Researcher: The target is the bacterial UPF0178 protein Lmo1456: MECVPQILVDADACPVKAEIKQVAKEFQLEVTFVASFNHYSVNTNGENWIFVDTGKESADMRMMNLAKKGDIIVTQDIGLASILLAKGTFVFSNRGELYREEEMSLMLDIRYRHAKERQQGKYSKGPKAMSDQDRSLFKDRLTTFLQNK

The starting minibinder is: QLSEDQVKRILKVLKAYSKVFKKIKKDLIKAIKEGNDEDIEDYIDELEDFLRRFRYIFYFIKNNPEVFIKVLKNQ

Predicted structure:
């Protein structure tokens, strides 16, 4: 028996929480933000949050336990994404890109090569700031997916 | 409770993790032979991160042992 799908968010580094809430409200989907205890947010008013004590459980493990087939996940963690896709979820990056299960082996390899380039002193910029255009694109991508689901 | 299809897909993820883990291990061994302490620490950090990801898969095996056994026997 499949439940109504929910949106689970890897919230520790997610810059598009407002956008997720806006889209979820439009489609009447429940949103749960999962974060480590040391990332307490004042934006928890009226929001469904789970804070994980990192000494006992990782936020990733909690998301893995909560996620069910058909759920929508938002995370930048390619390792977590690969496992959740295998559980039958739909996984979006923080920029609204849908991870493809058939590409996960390549994406894990690319992640390592980028980390290795930083270790070897090759210059790489830090995380890109989210522009208003980036936020709008995220909303459009998630909305389009939900309309065609 | 995982289905057989989900288990097959998780086993593919394990294979993908194993490939990257082997690359990190190879790079760590090279850094040790070269005495590059900064690289050694960085690769250990990458290995620790990757071991955490293996823990996800082990969690599924521990909690679904009969389905994993069934799928592996049919290979």
């Amino acid at each position: 028996m499949e439940c109504v799908p929910q949106i689970l968010v890897d919230a520790d580094a997610c810059p598009v929480k407002a956008e997720i809430k806006q889209v979820a409200k439009e489609f009447q989907l429940e949103v749960t933000f999962v974060a480590s205890f040391n990332h307490y947010s004042v934006n928890t008013n009226g929001e469904n949050w789970i804070f994980v004590d990192t000494g006992k459980e990782s936020a990733d493990m909690r998301m893995m336990n909560l996620a069910k087939k058909g759920d929508i996940i938002v995370t930048q963690d390619i390792g977590l994404a690969s496992i959740l896709l295998a559980k039958g979820t739909f996984v979006f990056s923080n920029r609204g890109e849908l991870y493809r299960e058939e590409e996960m082996s390549l994406m894990l390899d690319i992640r390592y090569r980028h980390a290795k380039e930083r270790q070897q002193g090759k210059y790489s910029k830090g995380p890109k700031a989210m522009s208003d255009q980036d936020r709008s694109l995220f909303k459009d991508r998630l909305t389009t997916f939900l309309q065609n689901k | 409770q995982l289905s057989e299809d989900q288990v097959k897909r998780i086993l593919k993820v394990l294979k993908a993790y194993s490939k990257v883990f082997k690359k990190i291990k190879k790079d760590l061994i090279k850094a040790i032979k070269e005495g590059n302490d900064e690289d050694i620490e960085d690769y250990i950090d990458e290995l620790e991160d990757f071991l955490r990801r293996f823990r996800y898969i082990f969690y599924f095996i521990k909690n679904n042992p009969e389905v994993f056994i069934k799928v592996l026997k049919n290979q």

Modeller: All the structures and outcomes here come from a structural model, so they are plausible but untested predictions.

Researcher: What does D27G do? Asp27, in the binder's first helix, hydrogen-bonds to target Tyr112 and forms a salt bridge with target Lys116.

Modeller: It gives a poorer predicted binder. Glycine makes neither contact, and two salt bridges to target Arg111 also disappear. Losing the acid probably loosens this end of the interface.

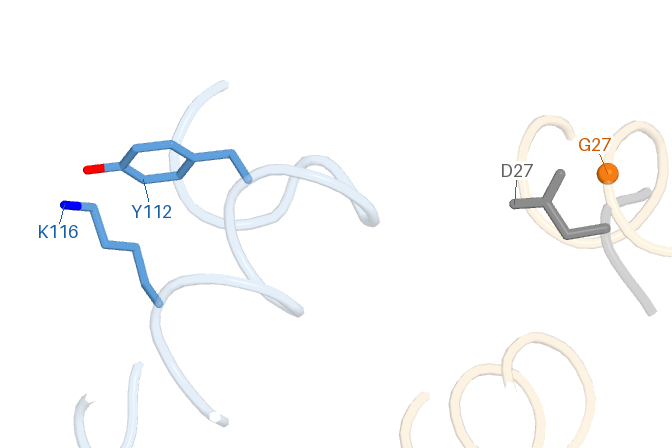
D27G beside target Tyr112 and Lys116, with the old side chain in gray, the new residue in orange and target residues in blue. In every panel, a dashed line is a polar contact in that particular model; the discussion ignores those that don't recur across predictions.

Researcher: And R9T? Arg9, also in the first helix, hydrogen-bonds to the target's Leu85 backbone, rests on its Ala86 and pairs with its Glu101.

Modeller: That comes out far behind in the prediction, with no reliable binding pose. Threonine presumably lacks the reach and charge to replace those interactions.

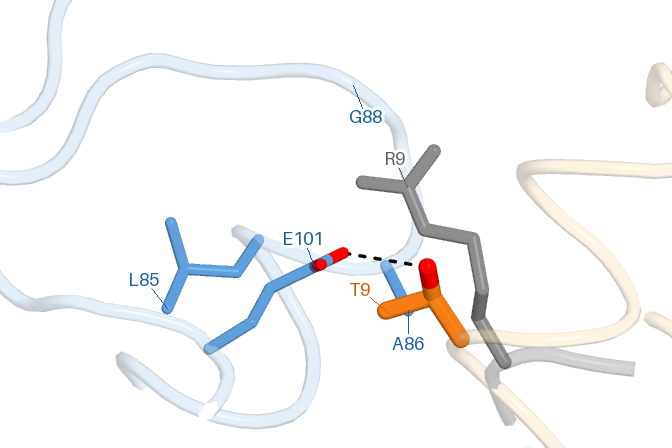
R9T with target Leu85, Ala86 and Glu101.

Researcher: What about D27E, lengthening the acid that meets target Tyr112 and Lys116?

Modeller: It is predicted to be neutral. Glu27 lies against Tyr112 without the hydrogen bond but keeps the salt bridge, suggesting that the charge matters more.

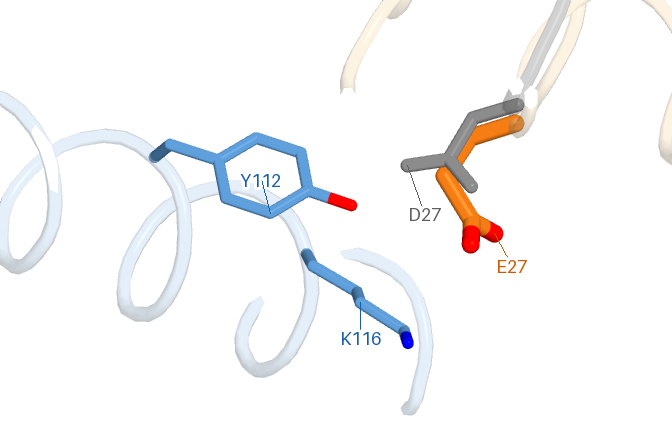
D27E with target Tyr112 and Lys116.

Researcher: And D27N, which offers those same two residues an amide?

Modeller: That mutation is predicted to be deleterious. Asn27 holds neither partner despite its similar shape, again pointing to the charge. The starting design remains the baseline.

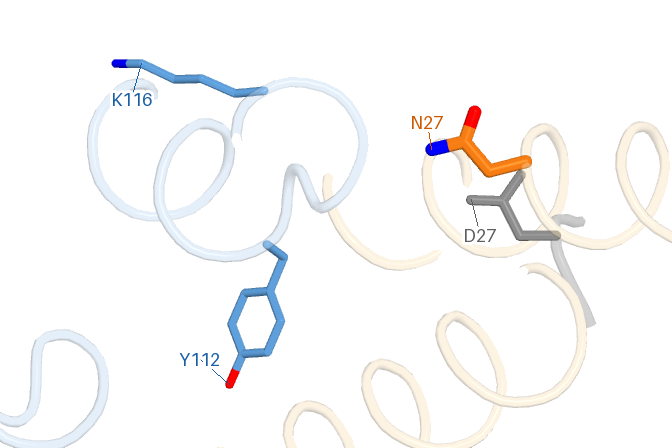
D27N with target Tyr112 and Lys116.

Researcher: Gln6, early in the first helix, lies against target Lys87 and hydrogen-bonds to its backbone. How does Q6F fare?

Modeller: It comes out level in the prediction. Phe6 covers target Ala86 and Lys87, and that nonpolar contact may compensate for the lost hydrogen bond.

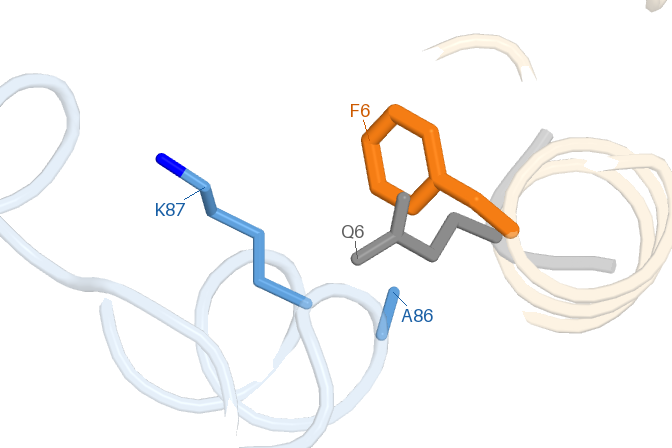
Q6F with target Ala86 and Lys87.

Researcher: R52G removes a second-helix arginine that pairs with target Asp60. What happens?

Modeller: Predicted binding hardly changes. Gly52 has no lasting contact, and the salt bridges to target Arg111 go too, so these ion pairs seem dispensable here.

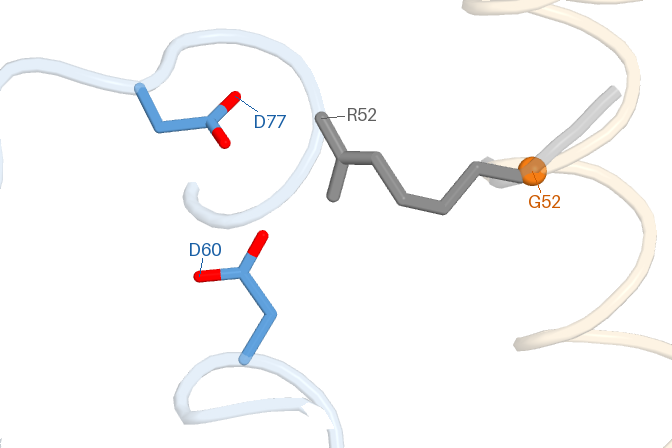
R52G with target Asp60 and Asp77.

Researcher: What about I57K? Ile57, in the same helix, only grazes target Ile83.

Modeller: The design is a poorer predicted binder, and the model cannot place it with confidence. So faint a contact explains little, though a charge may be unwelcome beside this hydrophobic patch.

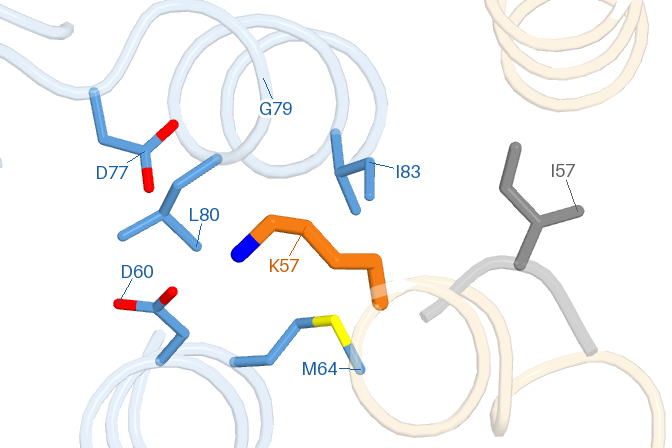
I57K, overlaid on the baseline pose, with target Met64, Leu80 and Ile83.

Researcher: And Q6D, replacing the glutamine at target Lys87 with an acid?

Modeller: It is predicted to be strongly deleterious, leaving no dependable pose. Aspartate cannot donate a hydrogen bond to the backbone, and it lacks the surface that phenylalanine offers, which may explain the difference.

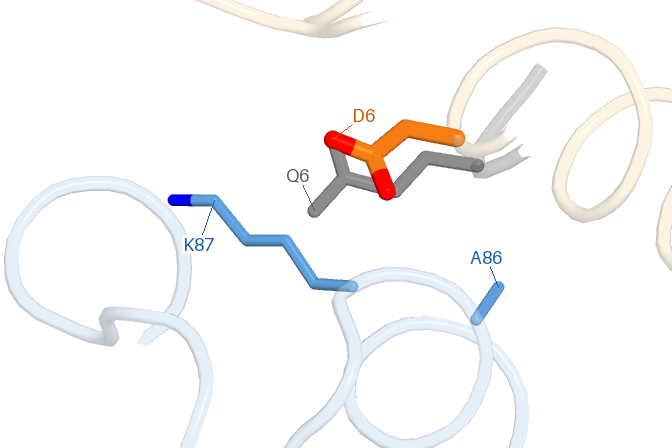
Q6D with target Ala86 and Lys87.

Researcher: Ala16, midway along the first helix, sits against target Ser105. What does A16K do?

Modeller: It makes a much poorer predicted binder, again without a trustworthy pose. There is probably too little room for lysine.

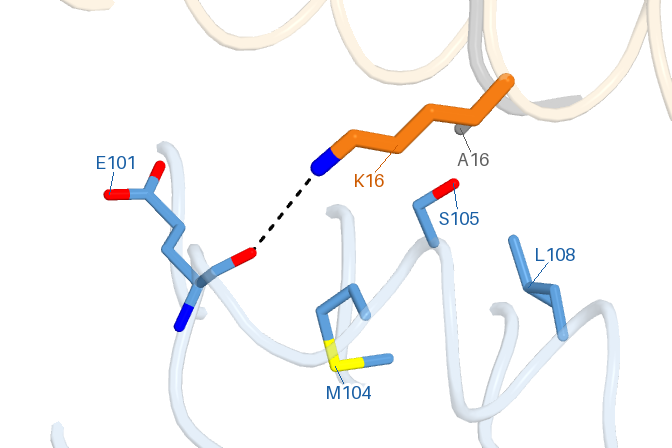
A16K with target Met104, Ser105 and Leu108.

Researcher: How about I24A? Ile24, further along that helix, leans on target Tyr112.

Modeller: This design comes out ahead in the prediction and becomes the baseline. Ala24 still touches Tyr112, with no new contacts to explain the gain. Perhaps a smaller side chain lets the ring settle more comfortably.

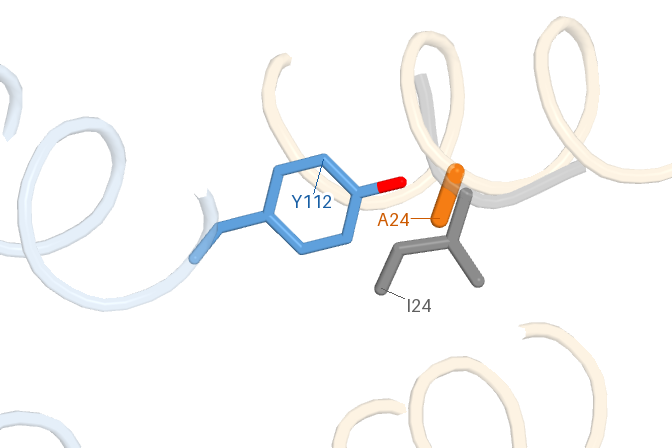
I24A with target Tyr112.

Researcher: On that baseline, Tyr56 in the second helix hydrogen-bonds to target Asp60 and packs against target Asp60, Met61, Met64 and Ile83. What about Y56H?

Modeller: It falls behind in the prediction. His56 keeps the hydrogen bond but loses Met61, and binder Arg52 lets go of target Asp77. The smaller, more polar ring probably covers this patch less well.

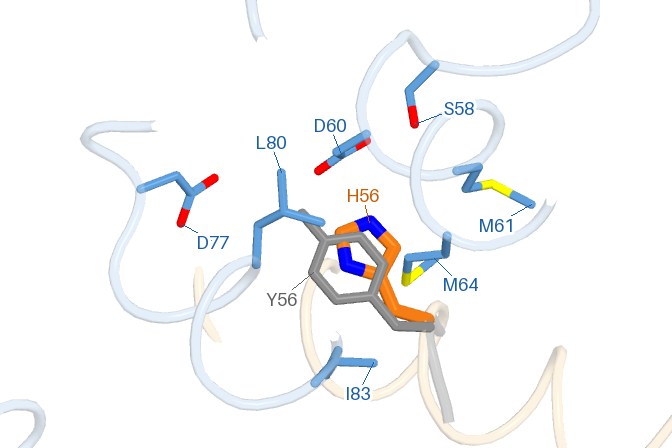
Y56H with target Asp60, Met61, Met64 and Ile83.

Researcher: And R9T with Ala24 in place? Arg9 still engages target Leu85, Ala86 and Glu101.

Modeller: Once more it is a far poorer predicted binder, with no settled pose. Ala24 apparently cannot make up for the arginine.

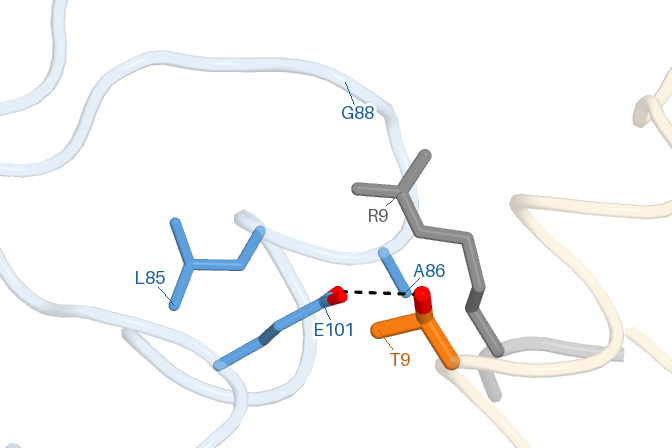
R9T in the Ala24 design, with target Leu85, Ala86 and Glu101.

Researcher: Asp42, in the second helix, touches target Gln119. How does D42L do?

Modeller: It is predicted to be beneficial, and joins I24A in the baseline. Leu42 packs against target Ala115, Lys116 and Gln119, whose carbon atoms probably suit leucine better than a short acid. Binder Tyr43 now reaches target Tyr112, binder Glu46 reaches Ala115, and binder Asp39 takes over the Lys116 salt bridge from Asp27.

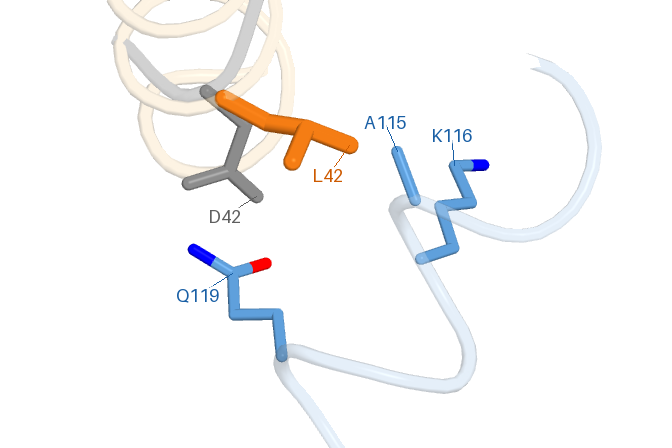
D42L with target Ala115, Lys116 and Gln119.

Researcher: What about A16I, a hydrophobic replacement for the alanine against target Ser105?

Modeller: It comes out behind in the prediction. Ile16 still touches only Ser105, so its bulk adds no partner. Taken with lysine, this suggests a tight space.

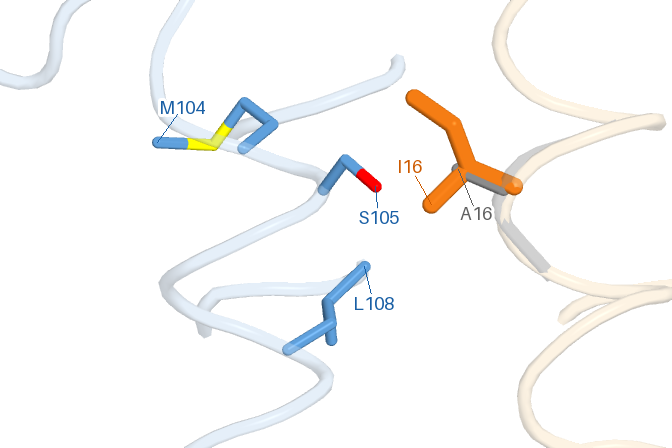
A16I with target Met104, Ser105 and Leu108.

Researcher: Arg53, in the second helix, lies on target Gly79, near the like charge of target Arg111. What does R53Y do?

Modeller: The mutation is predicted to be neutral. Tyr53 stays on Gly79, hydrogen-bonds to target Asp77 and removes the charge conflict. The contacts don't explain why that brings no gain.

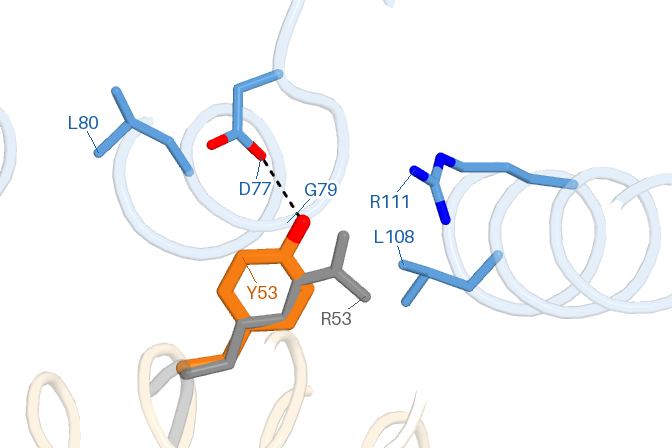
R53Y with target Asp77, Gly79 and Arg111.

Researcher: And L2Q? Leu2, in the binder's N-terminal loop, just brushes target Lys87.

Modeller: That design is a much poorer predicted binder. Gln2 contacts target Lys69 instead, and binder Val13 loses target Ile83. These changes hardly account for the drop, though leucine may help hold the binder's own fold.

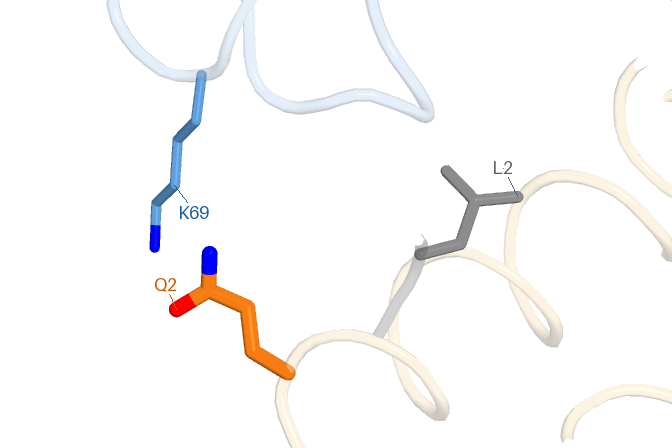
L2Q with target Lys69, the two designs superposed.

Researcher: Lys19, in the first helix, has no persistent target contact. How does K19R fare?

Modeller: It ties with the baseline in the prediction. Arg19 hydrogen-bonds to the side chain and backbone of target Ser105 and pairs with target Asp109. Those bonds may only just repay the cost of displacing water.

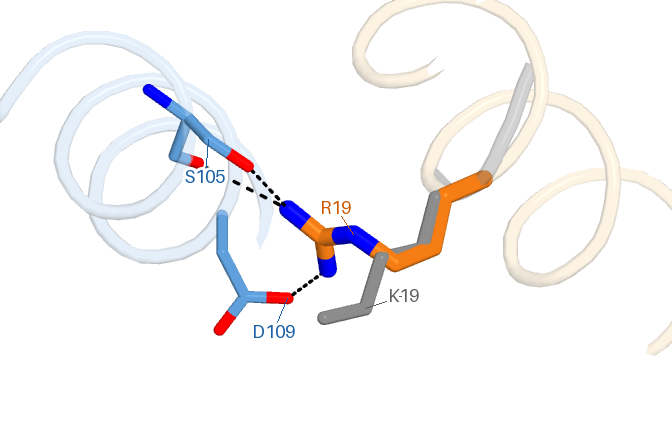
K19R with target Ser105 and Asp109.

Researcher: What about Y56W? Tyr56 now hydrogen-bonds to target Asp60 and packs on it, along with target Met64 and Ile83.

Modeller: Predicted binding is about the same. Trp56 gives up the hydrogen bond and Ile83, but covers target Asp60, Met64, Gly79 and Leu80. Alongside histidine, this suggests that a broad ring counts for more than the bond.

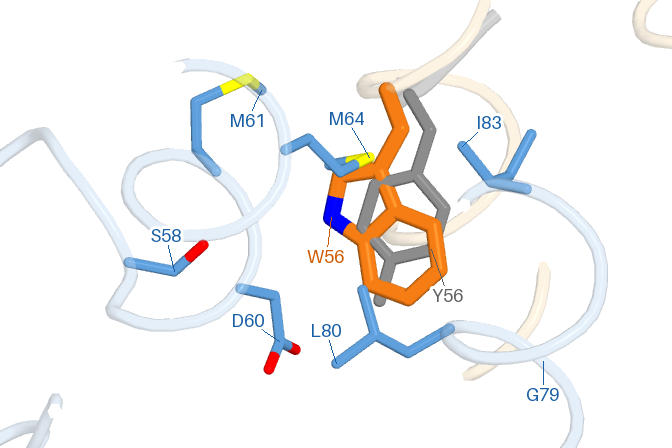
Y56W with target Asp60, Met64, Gly79, Leu80 and Ile83.

Researcher: And D27Y? In this baseline, Asp27 only hydrogen-bonds to target Tyr112.

Modeller: It is predicted to be highly deleterious. The binder shifts, with Tyr27 lying against target Ile110 and Arg111 and hydrogen-bonding to the latter. Binder Ala16 loses target Ser105, and binder Val20 loses Tyr112. The bulky, uncharged ring probably cannot fit the original arrangement.

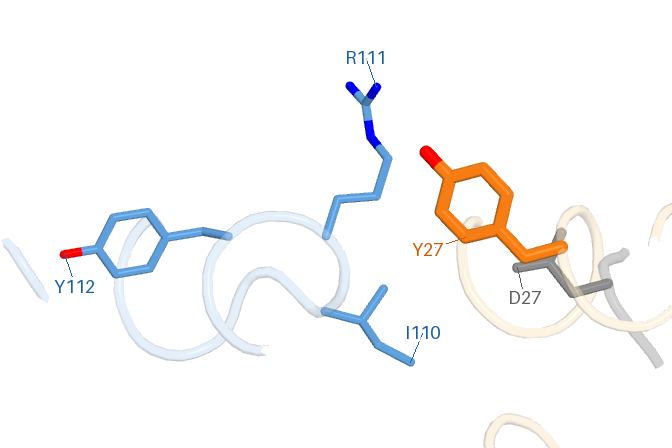
D27Y with target Ile110, Arg111 and Tyr112.

Researcher: Which design is best overall, and what does this target want from a binder?

Modeller: The design with I24A and D42L is best. It is a far better predicted binder than the start, with a confidently modelled interface: QLSEDQVKRILKVLKAYSKVFKKAKKDLIKAIKEGNDEDIELYIDELEDFLRRFRYIFYFIKNNPEVFIKVLKNQ

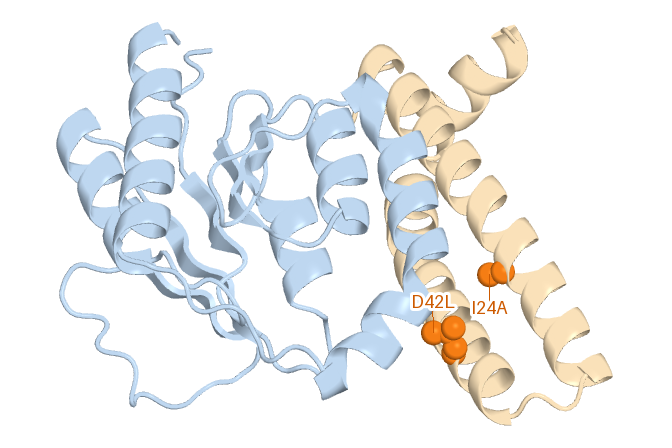
The final complex, with the target in pale blue, the binder in pale orange and the mutated side chains as orange spheres.

The predictions favor two helices that cover the target's nonpolar surface. Binder Val13, Tyr17 and Val20 lie across target Ile83, Leu108 and Tyr112, while binder Tyr59 and Phe60 cover target Met61, Met64 and Ile83, although none of those five binder residues is varied here.

Among the varied binder positions, the model prefers arginine at 9 to reach target Glu101, alanine at 16 and 24 where space seems tight, leucine at 42 against target Ala115, Lys116 and Gln119, and a large aromatic at 56. Position 27 does best with an acid, position 6 accepts glutamine or phenylalanine, and Leu2 and Ile57 are worth keeping despite their faint contacts.

The predictions argue against shortening Arg9, adding bulk at 16, removing the acid at 27, or placing aspartate at 6 or lysine at 57. Extra polar contacts at 19 and 53 bring no predicted gain, so a new hydrogen bond or salt bridge alone is a weak reason to keep a mutation.